Nanobody substitutions against a ParE-like toxin

The surface this nanobody covers is a stretch near the target's N-terminus, running from a loop through a short strand, together with the neighboring helices. It offers exposed backbone, small polar side chains and a hydrophobic patch. The target is a ParE-like toxin domain protein of a type II toxin-antitoxin system, from the Patescibacteria group. All the structures and binding changes here are computed predictions, not experimental observations.

Target sequence: MNNISFTLEAHKAVKKDLKKIYPKAAKEIVNKVIPHILENPSIGLPLVGILKGYSKIEFHYQGVSYRIVYNIDREMKIVFIIAVGSREKIYERLMRRIS

Starting nanobody: QVQLVESGGGLVQAGGSLRLSCAVSGRTSSNDSVGWFRQAPGKEREFVATISLIFDLTLYADSVKGRFTISRDTAKNMVFLQMNSLKIEDTALYYCAVRRGWTADPGRPLSLVIYWGQGTQVTVSS

Co-folded model of the target and the binder:
Amino acid sequence: MNNISFTLEAHKAVKKDLKKIYPKAAKEIVNKVIPHILENPSIGLPLVGILKGYSKIEFHYQGVSYRIVYNIDREMKIVFIIAVGSREKIYERLMRRIS
Amino acid sequence: QVQLVESGGGLVQAGGSLRLSCAVSGRTSSNDSVGWFRQAPGKEREFVATISLIFDLTLYADSVKGRFTISRDTAKNMVFLQMNSLKIEDTALYYCAVRRGWTADPGRPLSLVIYWGQGTQVTVSS
């Protein structure tokens, strides 16, 4: 049986993030990438500077690089998805959502 | 305050189909999930299926995979459980439920459920 113990939550804007990218890439992110993060939240690259405490994972689909940024509450067992997007859009989204 | 009203239960022959509906009224969080649990007489309430409201991620109990499908109608604020190829052991009181977040672990305690419906009876006869 699946031994994932983390609960998945997300910033309210993430649904719109997913609608702004190629539908097949969004489907892969939701059905494969996000569940993999839940299985082992440590697989992402920790971010630095003012983004310390957040992690990112990259997902390549048909020549486009997507990023999923999340943080981990290990005490409450929550993976919180902050933003999804292309490389160029992700930083602006993060800065608005973490302030 | 959230209220959940189930409908669509009834008596059906083994191999038949039923569609359960759950009308969700009141304010849910986009981070909630809506799901179905069931309880047969003398047994503990068990997980059946769930769908996340933000991701539309679904999860099914192994006993219903391939036979049951959870879906939703966002405009009508409804969640459905299509039950095909019904078996006698599917007989139970079926509850709609709202829980915080979504998890791929069907063994998580029922305490994460925030709201329960009143239940709708499904009876499968031979």
């Amino acid at each position: 049986m699946n031994n994932i113990s983390f609960t998945l939550e997300a910033h309210k804007a993430v649904k719109k993030d997913l609608k702004k990218i190629y539908p097949k890439a969004a489907k892969e992110i939701v059905n494969k990438v996000i569940p993999h993060i839940l299985e082992n939240p440590s697989i992402g690259l920790p971010l630095v500077g003012i983004l310390k405490g957040y992690s990112k994972i990259e997902f390549h689909y048909q020549g486009v690089s997507y990023r999923i940024v999340y943080n981990i509450d290990r005490e409450m067992k929550i993976v919180f998805i902050i933003a999804v997007g292309s490389r160029e859009k992700i930083y602006e989204r993060l800065m608005r959502r973490i302030s | 305050q959230v209220q959940l009203v189930e409908s669509g239960g009834g008596l059906v022959q083994a191999g038949g189909s039923l569609r359960l509906s759950c009308a969700v009224s009141g304010r849910t969080s986009s981070n909630d999930s809506v799901g179905w649990f069931r309880q047969a007489p003398g047994k503990e309430r068990e997980f059946v299926a769930t769908i996340s409201l933000i991701f539309d991620l679904t999860l099914y109990a192994d006993s219903v995979k391939g036979r049951f499908t959870i879906s939703r109608d966002t405009a009508k604020n409804m969640v459905f459980l299509q039950m095909n190829s019904l078996k006698i052991e599917d007989t139970a009181l079926y509850y709609c439920a709202v829980r915080r977040g979504w998890t791929a672990d069907p063994g998580r305690p029922l305490s994460l459920v925030i709201y329960w419906g009143q239940g709708t009876q499904v009876t499968v006869s031979s």

Numbering runs sequentially along each chain rather than following an antibody scheme. At the start, the binder's Asn31 in CDR1 meets the target's Glu9 and Ala10. From CDR2, Ile54, Phe55 and Leu57 lie against the helices, and from CDR3, Trp102 and Arg108 reach the strand and the loop before it. Substitutions are always in the binder, and each candidate is compared with the reference, meaning the best design so far.

When aspartate 105 to tyrosine is modeled, the complex is destabilized. Asp105, in CDR3, only grazes the target's Ile4, and with tyrosine there the binder has no reliable placement. So light a contact does little to explain the loss.

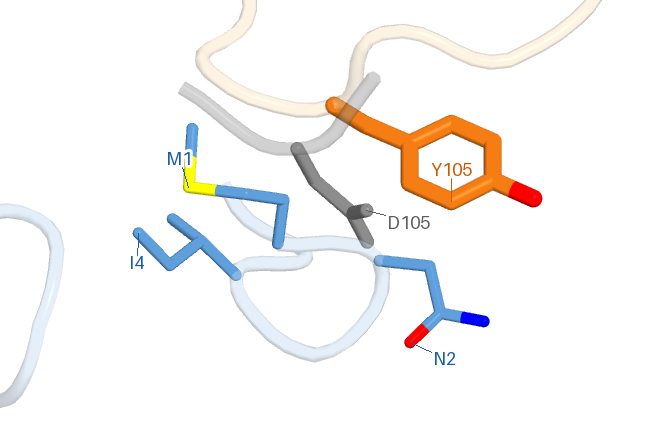
Aspartate 105 to tyrosine near the target's Met1, Asn2 and Ile4, with the old side chain gray, the new one orange and target residues blue. In every panel, a dashed line is a polar contact in that particular model; the text goes by what most predictions agree on, which may be fewer bonds.

Honestly, the tryptophan 102 to leucine mutant looks like a big step backward in the prediction. Trp102 makes a backbone-to-backbone hydrogen bond with the target's Leu8 and rests against Leu38. The leucine version finds no convincing pose. Leucine has the same backbone groups, so I infer that the broad indole ring helps hold them in position.

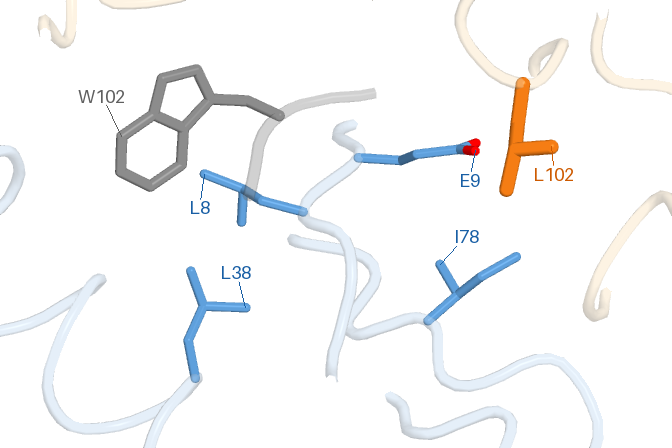
Tryptophan 102 to leucine, overlaid on the reference pose, with the target's Leu8, Glu9, Leu38 and Ile78.

Once phenylalanine 55 to tryptophan is introduced, predicted binding becomes much weaker. Phe55 nestles among the target's Leu8, Ala10, Val14, Leu18, Val30 and Ile34, whereas the tryptophan variant cannot be placed with confidence. This hydrophobic pocket probably lacks room for a larger ring system.

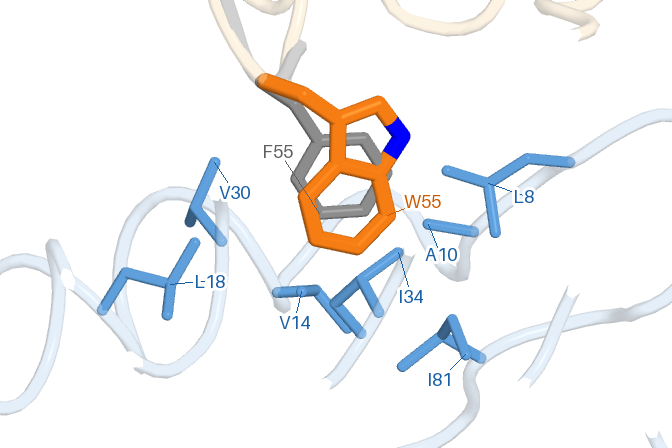
Phenylalanine 55 to tryptophan among the target's Leu8, Ala10, Val14, Leu18, Val30 and Ile34.

With aspartate 105 to asparagine modeled, the complex is essentially unaffected. A faint touch on the target's Ile4 becomes a faint touch on Ser5. The negative charge seems dispensable here, and the starting design remains the reference.

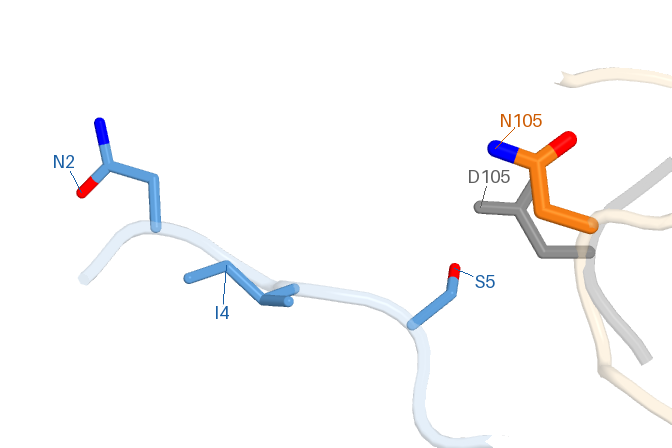
Aspartate 105 to asparagine beside the target's Asn2, Ile4 and Ser5.

The candidate combining glycine 101 to leucine with aspartate 105 to serine looks like a large computed setback. Gly101 skims the target's Thr7, Leu8 and Glu9, Asp105 brushes Ile4, and the double mutant has no dependable pose. A side chain at 101 might crowd the strand, but the two effects cannot be separated.

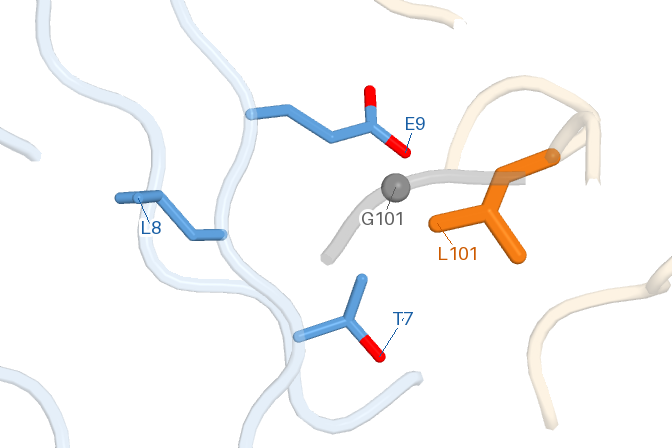
Glycine 101 to leucine, overlaid on the reference pose, beside the target's Thr7, Leu8 and Glu9.

Put in phenylalanine 55 to isoleucine plus aspartate 105 to methionine, and the nanobody is predicted to bind more weakly. Ile55 still reaches the target's Leu8, Leu18, Val30 and Ile34 but gives up Ala10 and Val14, while Met105 settles against Ser5. The binder's Ile54 picks up the target's Ala10 and Lys12, and Leu57 picks up Pro35, but Arg108 loses its hydrogen bonds. An underfilled pocket is a plausible cause, though methionine may contribute.

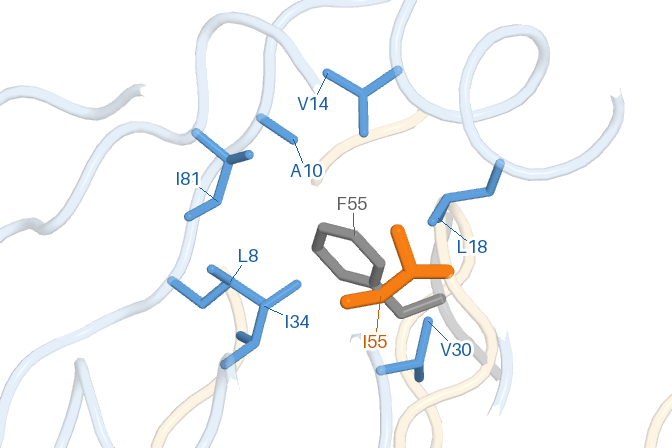
Phenylalanine 55 to isoleucine with the target's Leu8, Ala10, Val14, Leu18, Val30 and Ile34.

When arginine 108 to tyrosine is modeled, the complex is stabilized. Arg108 hydrogen-bonds to the target's Thr7 and the backbone of Ser5, yet Tyr108 has no consistent target contact, so the contacts do not account for the gain. Exposed hydrogen bonds compete with water and can be worth little. This candidate becomes the reference.

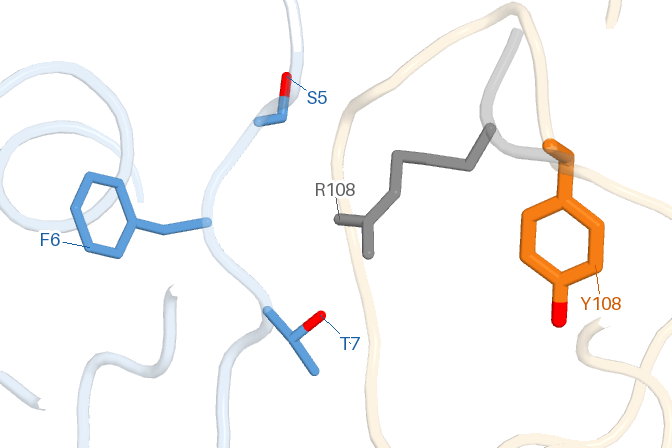
Arginine 108 to tyrosine near the target's Ser5, Phe6 and Thr7.

Honestly, asparagine 31 to valine with glycine 101 to lysine looks far worse in the model. Asn31 lies against the target's Glu9 and hydrogen-bonds to the Ala10 backbone, while Gly101 sits close along the strand. After the change, no trustworthy pose emerges. Valine cannot make that side-chain hydrogen bond and lysine may not fit, so either could be responsible.

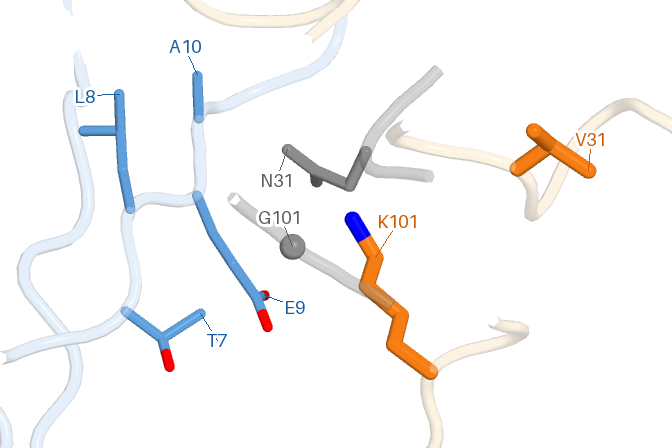
Asparagine 31 to valine and glycine 101 to lysine, overlaid on the reference pose, with the target's Thr7, Leu8, Glu9 and Ala10.

Once phenylalanine 55 to leucine and leucine 57 to isoleucine go in together, expected binding drops sharply. Leu55 only brushes the pocket walls that phenylalanine presses against. Ile57 keeps the target's Val30 and adds Ile34, and the binder's Ile54 gains Ala10. I suspect these peripheral contacts cannot make up for a loose center, although neither substitution is tested alone.

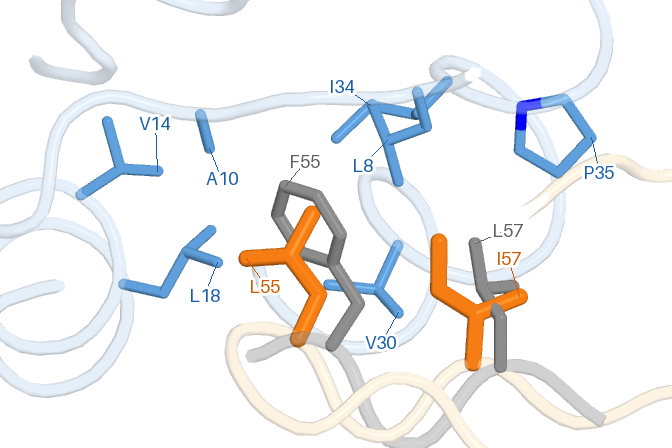
Phenylalanine 55 to leucine and leucine 57 to isoleucine with the target's Leu8, Val14, Leu18, Val30 and Ile34.

Modeling asparagine 31 to glycine alongside threonine 103 to glutamine gives a less stable complex. Gly31 loses the hydrogen bond to the target's Ala10 and the packing on Glu9, leaving glancing contact with Leu8 and Ala10. Where Thr103 grazes the target's Ser5 and Phe6, Gln103 bonds to the Ser5 backbone and leans on Thr7. The CDR1 loss may outweigh that addition.

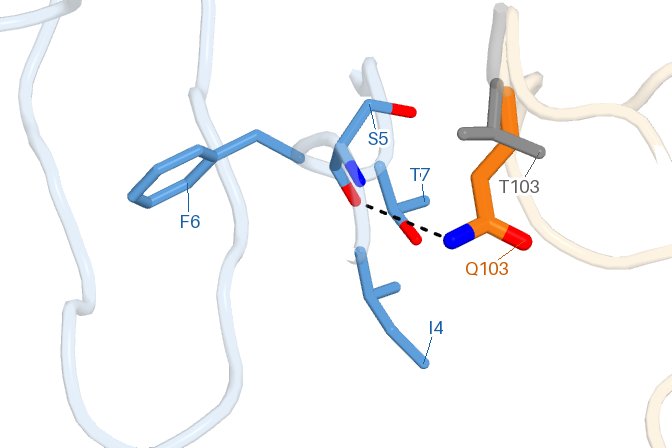
Threonine 103 to glutamine beside the target's Ile4, Ser5, Phe6 and Thr7.

The aspartate 105 to tyrosine mutant, now built on the Tyr108 reference, looks like a step backward in the prediction. Aspartate lightly touches the target's Ser5, and tyrosine finds no lasting partner. With the same result in both backgrounds, a bulky ring seems to suit this position poorly.

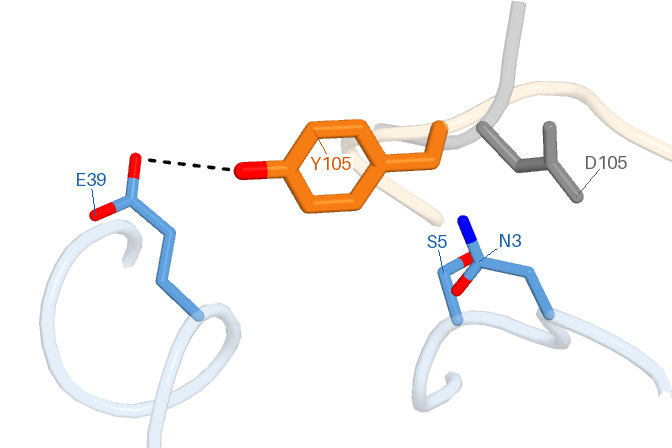
Aspartate 105 to tyrosine near the target's Asn3, Ser5 and Glu39.

Introduce threonine 103 to asparagine and alanine 104 to glutamate, and the nanobody becomes a much weaker binder by prediction. The original residues just reach the target, Thr103 at Ser5 and Phe6 and Ala104 at Leu38, and the variant has no credible pose. Glutamate could be repelled by the target's nearby Glu39, but that is a guess from a paired change.

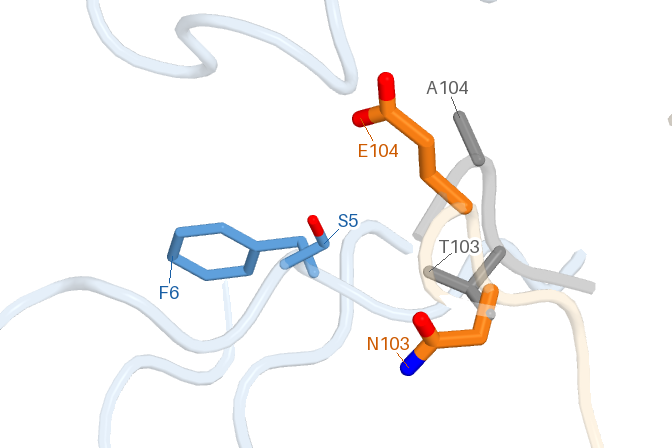
Threonine 103 to asparagine and alanine 104 to glutamate, overlaid on the reference pose, with the target's Ser5 and Phe6.

When phenylalanine 55 to valine is modeled, the complex is strongly destabilized. Valine holds on to only the target's Leu18 and Val30, and the binder's Leu57 gaining Pro35 does not rescue it. This single substitution suggests that being hydrophobic is insufficient, and that the side chain must also span the pocket.

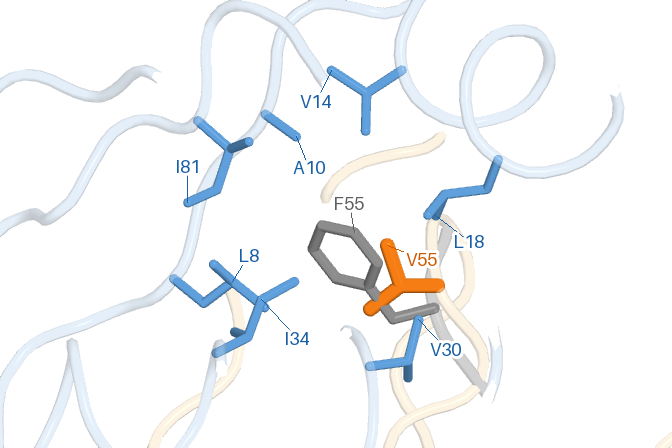
Phenylalanine 55 to valine among the target's Leu8, Ala10, Val14, Leu18, Val30 and Ile34.

Honestly, alanine 104 to threonine with glycine 107 to serine looks like an improvement in the model. Ala104 hardly reaches the target's Leu38, whereas Thr104 sits against Glu39, and the binder's Asp105 gains a hydrogen bond to Ser5. Position 107 stays off the target with either residue. Threonine may fill a small gap and serine may restrain the loop, but neither can be credited alone. Both carry forward into the new reference.

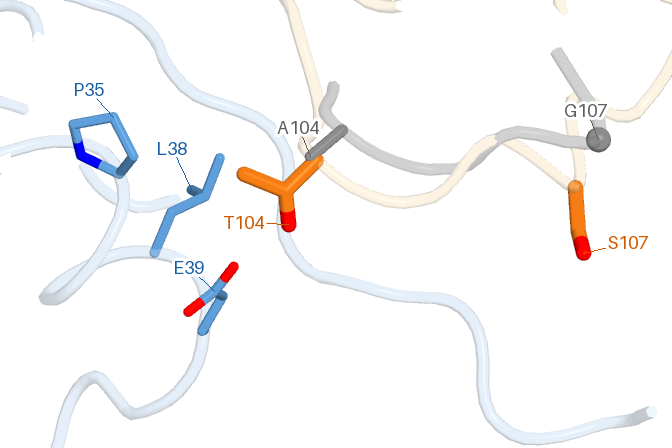
Alanine 104 to threonine and glycine 107 to serine near the target's Pro35, Leu38 and Glu39.

Once threonine 28 to isoleucine is introduced, predicted binding weakens. Neither residue at this CDR1 position keeps contact with the target, so the interface offers no explanation.

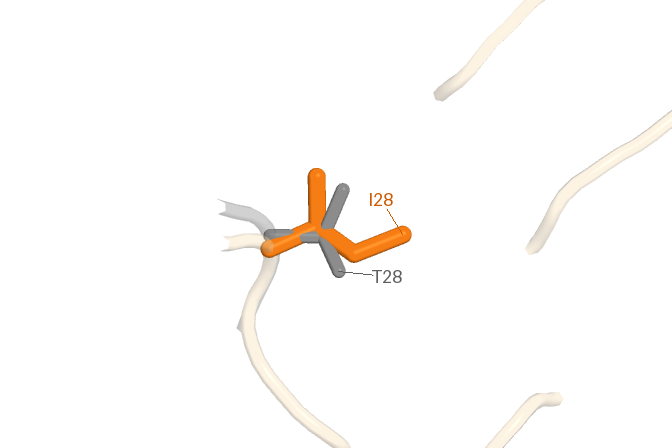
Threonine 28 to isoleucine, with no target residue close enough to draw.

With proline 109 to valine modeled, the complex becomes more stable. Neither side chain engages the target steadily, but the binder's Arg99 now hydrogen-bonds to the target's Thr7, and Tyr108 lies against Ser5 and Phe6. Removing proline's backbone constraint probably lets CDR3 settle differently. This is the new reference.

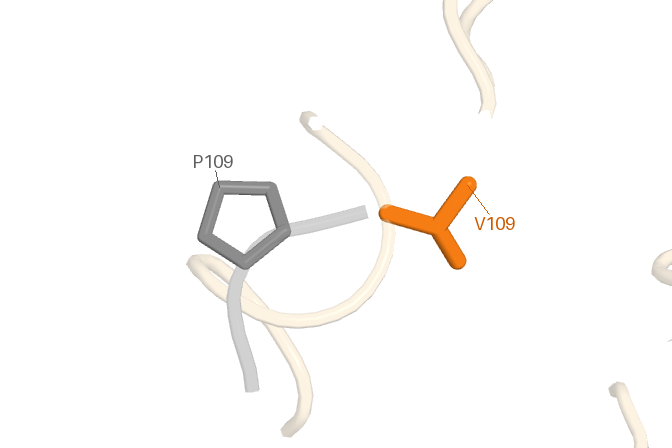
Proline 109 to valine, with the proline version overlaid on the valine version's pose and no target residue close enough to draw.

The phenylalanine 55 to aspartate mutant looks like a major predicted loss. In place of a ring seated in the target's hydrophobic pocket, there is no well-defined pose at all. Aspartate is likely both too short and too costly to strip of water in such nonpolar surroundings.

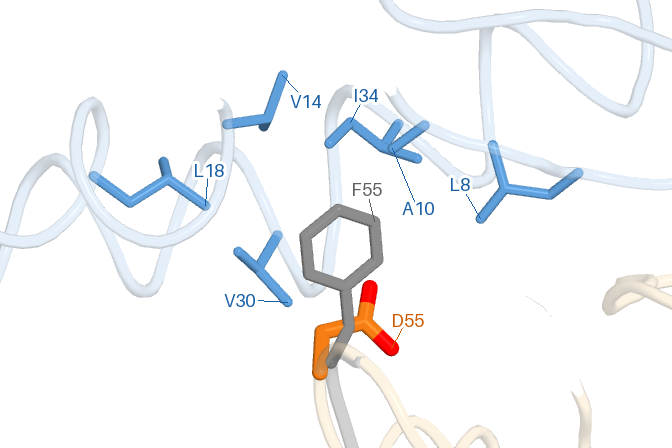
Phenylalanine 55 to aspartate, overlaid on the reference pose, with the target's Leu8, Ala10, Val14, Leu18, Val30 and Ile34.

The best design overall carries alanine 104 to threonine, glycine 107 to serine, arginine 108 to tyrosine and proline 109 to valine, all in CDR3. It is predicted to bind far better than the start, with a confidently modeled interface.

Final nanobody: QVQLVESGGGLVQAGGSLRLSCAVSGRTSSNDSVGWFRQAPGKEREFVATISLIFDLTLYADSVKGRFTISRDTAKNMVFLQMNSLKIEDTALYYCAVRRGWTTDPSYVLSLVIYWGQGTQVTVSS

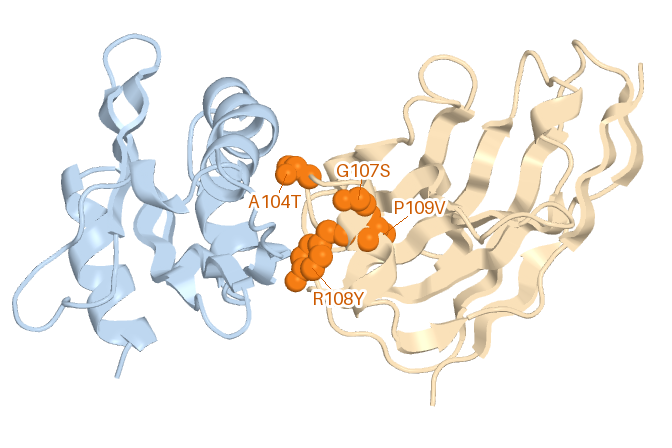
The whole final complex, with the target pale blue, the binder pale orange and side chains that differ from the start as orange spheres.

For this target, the predictions favor phenylalanine at binder position 55, filling the hydrophobic pocket, and tryptophan at 102, pairing with the target's Leu8 backbone and covering Leu38. They also support keeping Asn31 for its hydrogen bond to Ala10 and Gly101 for its close approach to the strand, though that evidence comes from paired substitutions.

Around those anchors, the favored design has Leu57 on the target's Val30 and Pro35, and a compact, uncharged Thr104 against Pro35, Leu38 and Glu39. The target's N-terminal stretch takes polar partners: Arg99 bonds to Thr7, Arg100 forms a salt bridge with Glu9, Thr103 bonds to the Phe6 backbone and Asp105 to Ser5. Tyr108 covers the target's Ser5 and Phe6, apparently helped by valine at 109, and Leu112 rests on Thr7.

The predictions argue against a larger, smaller or charged residue at 55, leucine at 102, tyrosine at 105 and isoleucine at 28, and more tentatively against bulk at 101 or glutamate at 104. They favor leaving the anchors intact and adjusting the CDR3 loop beside them.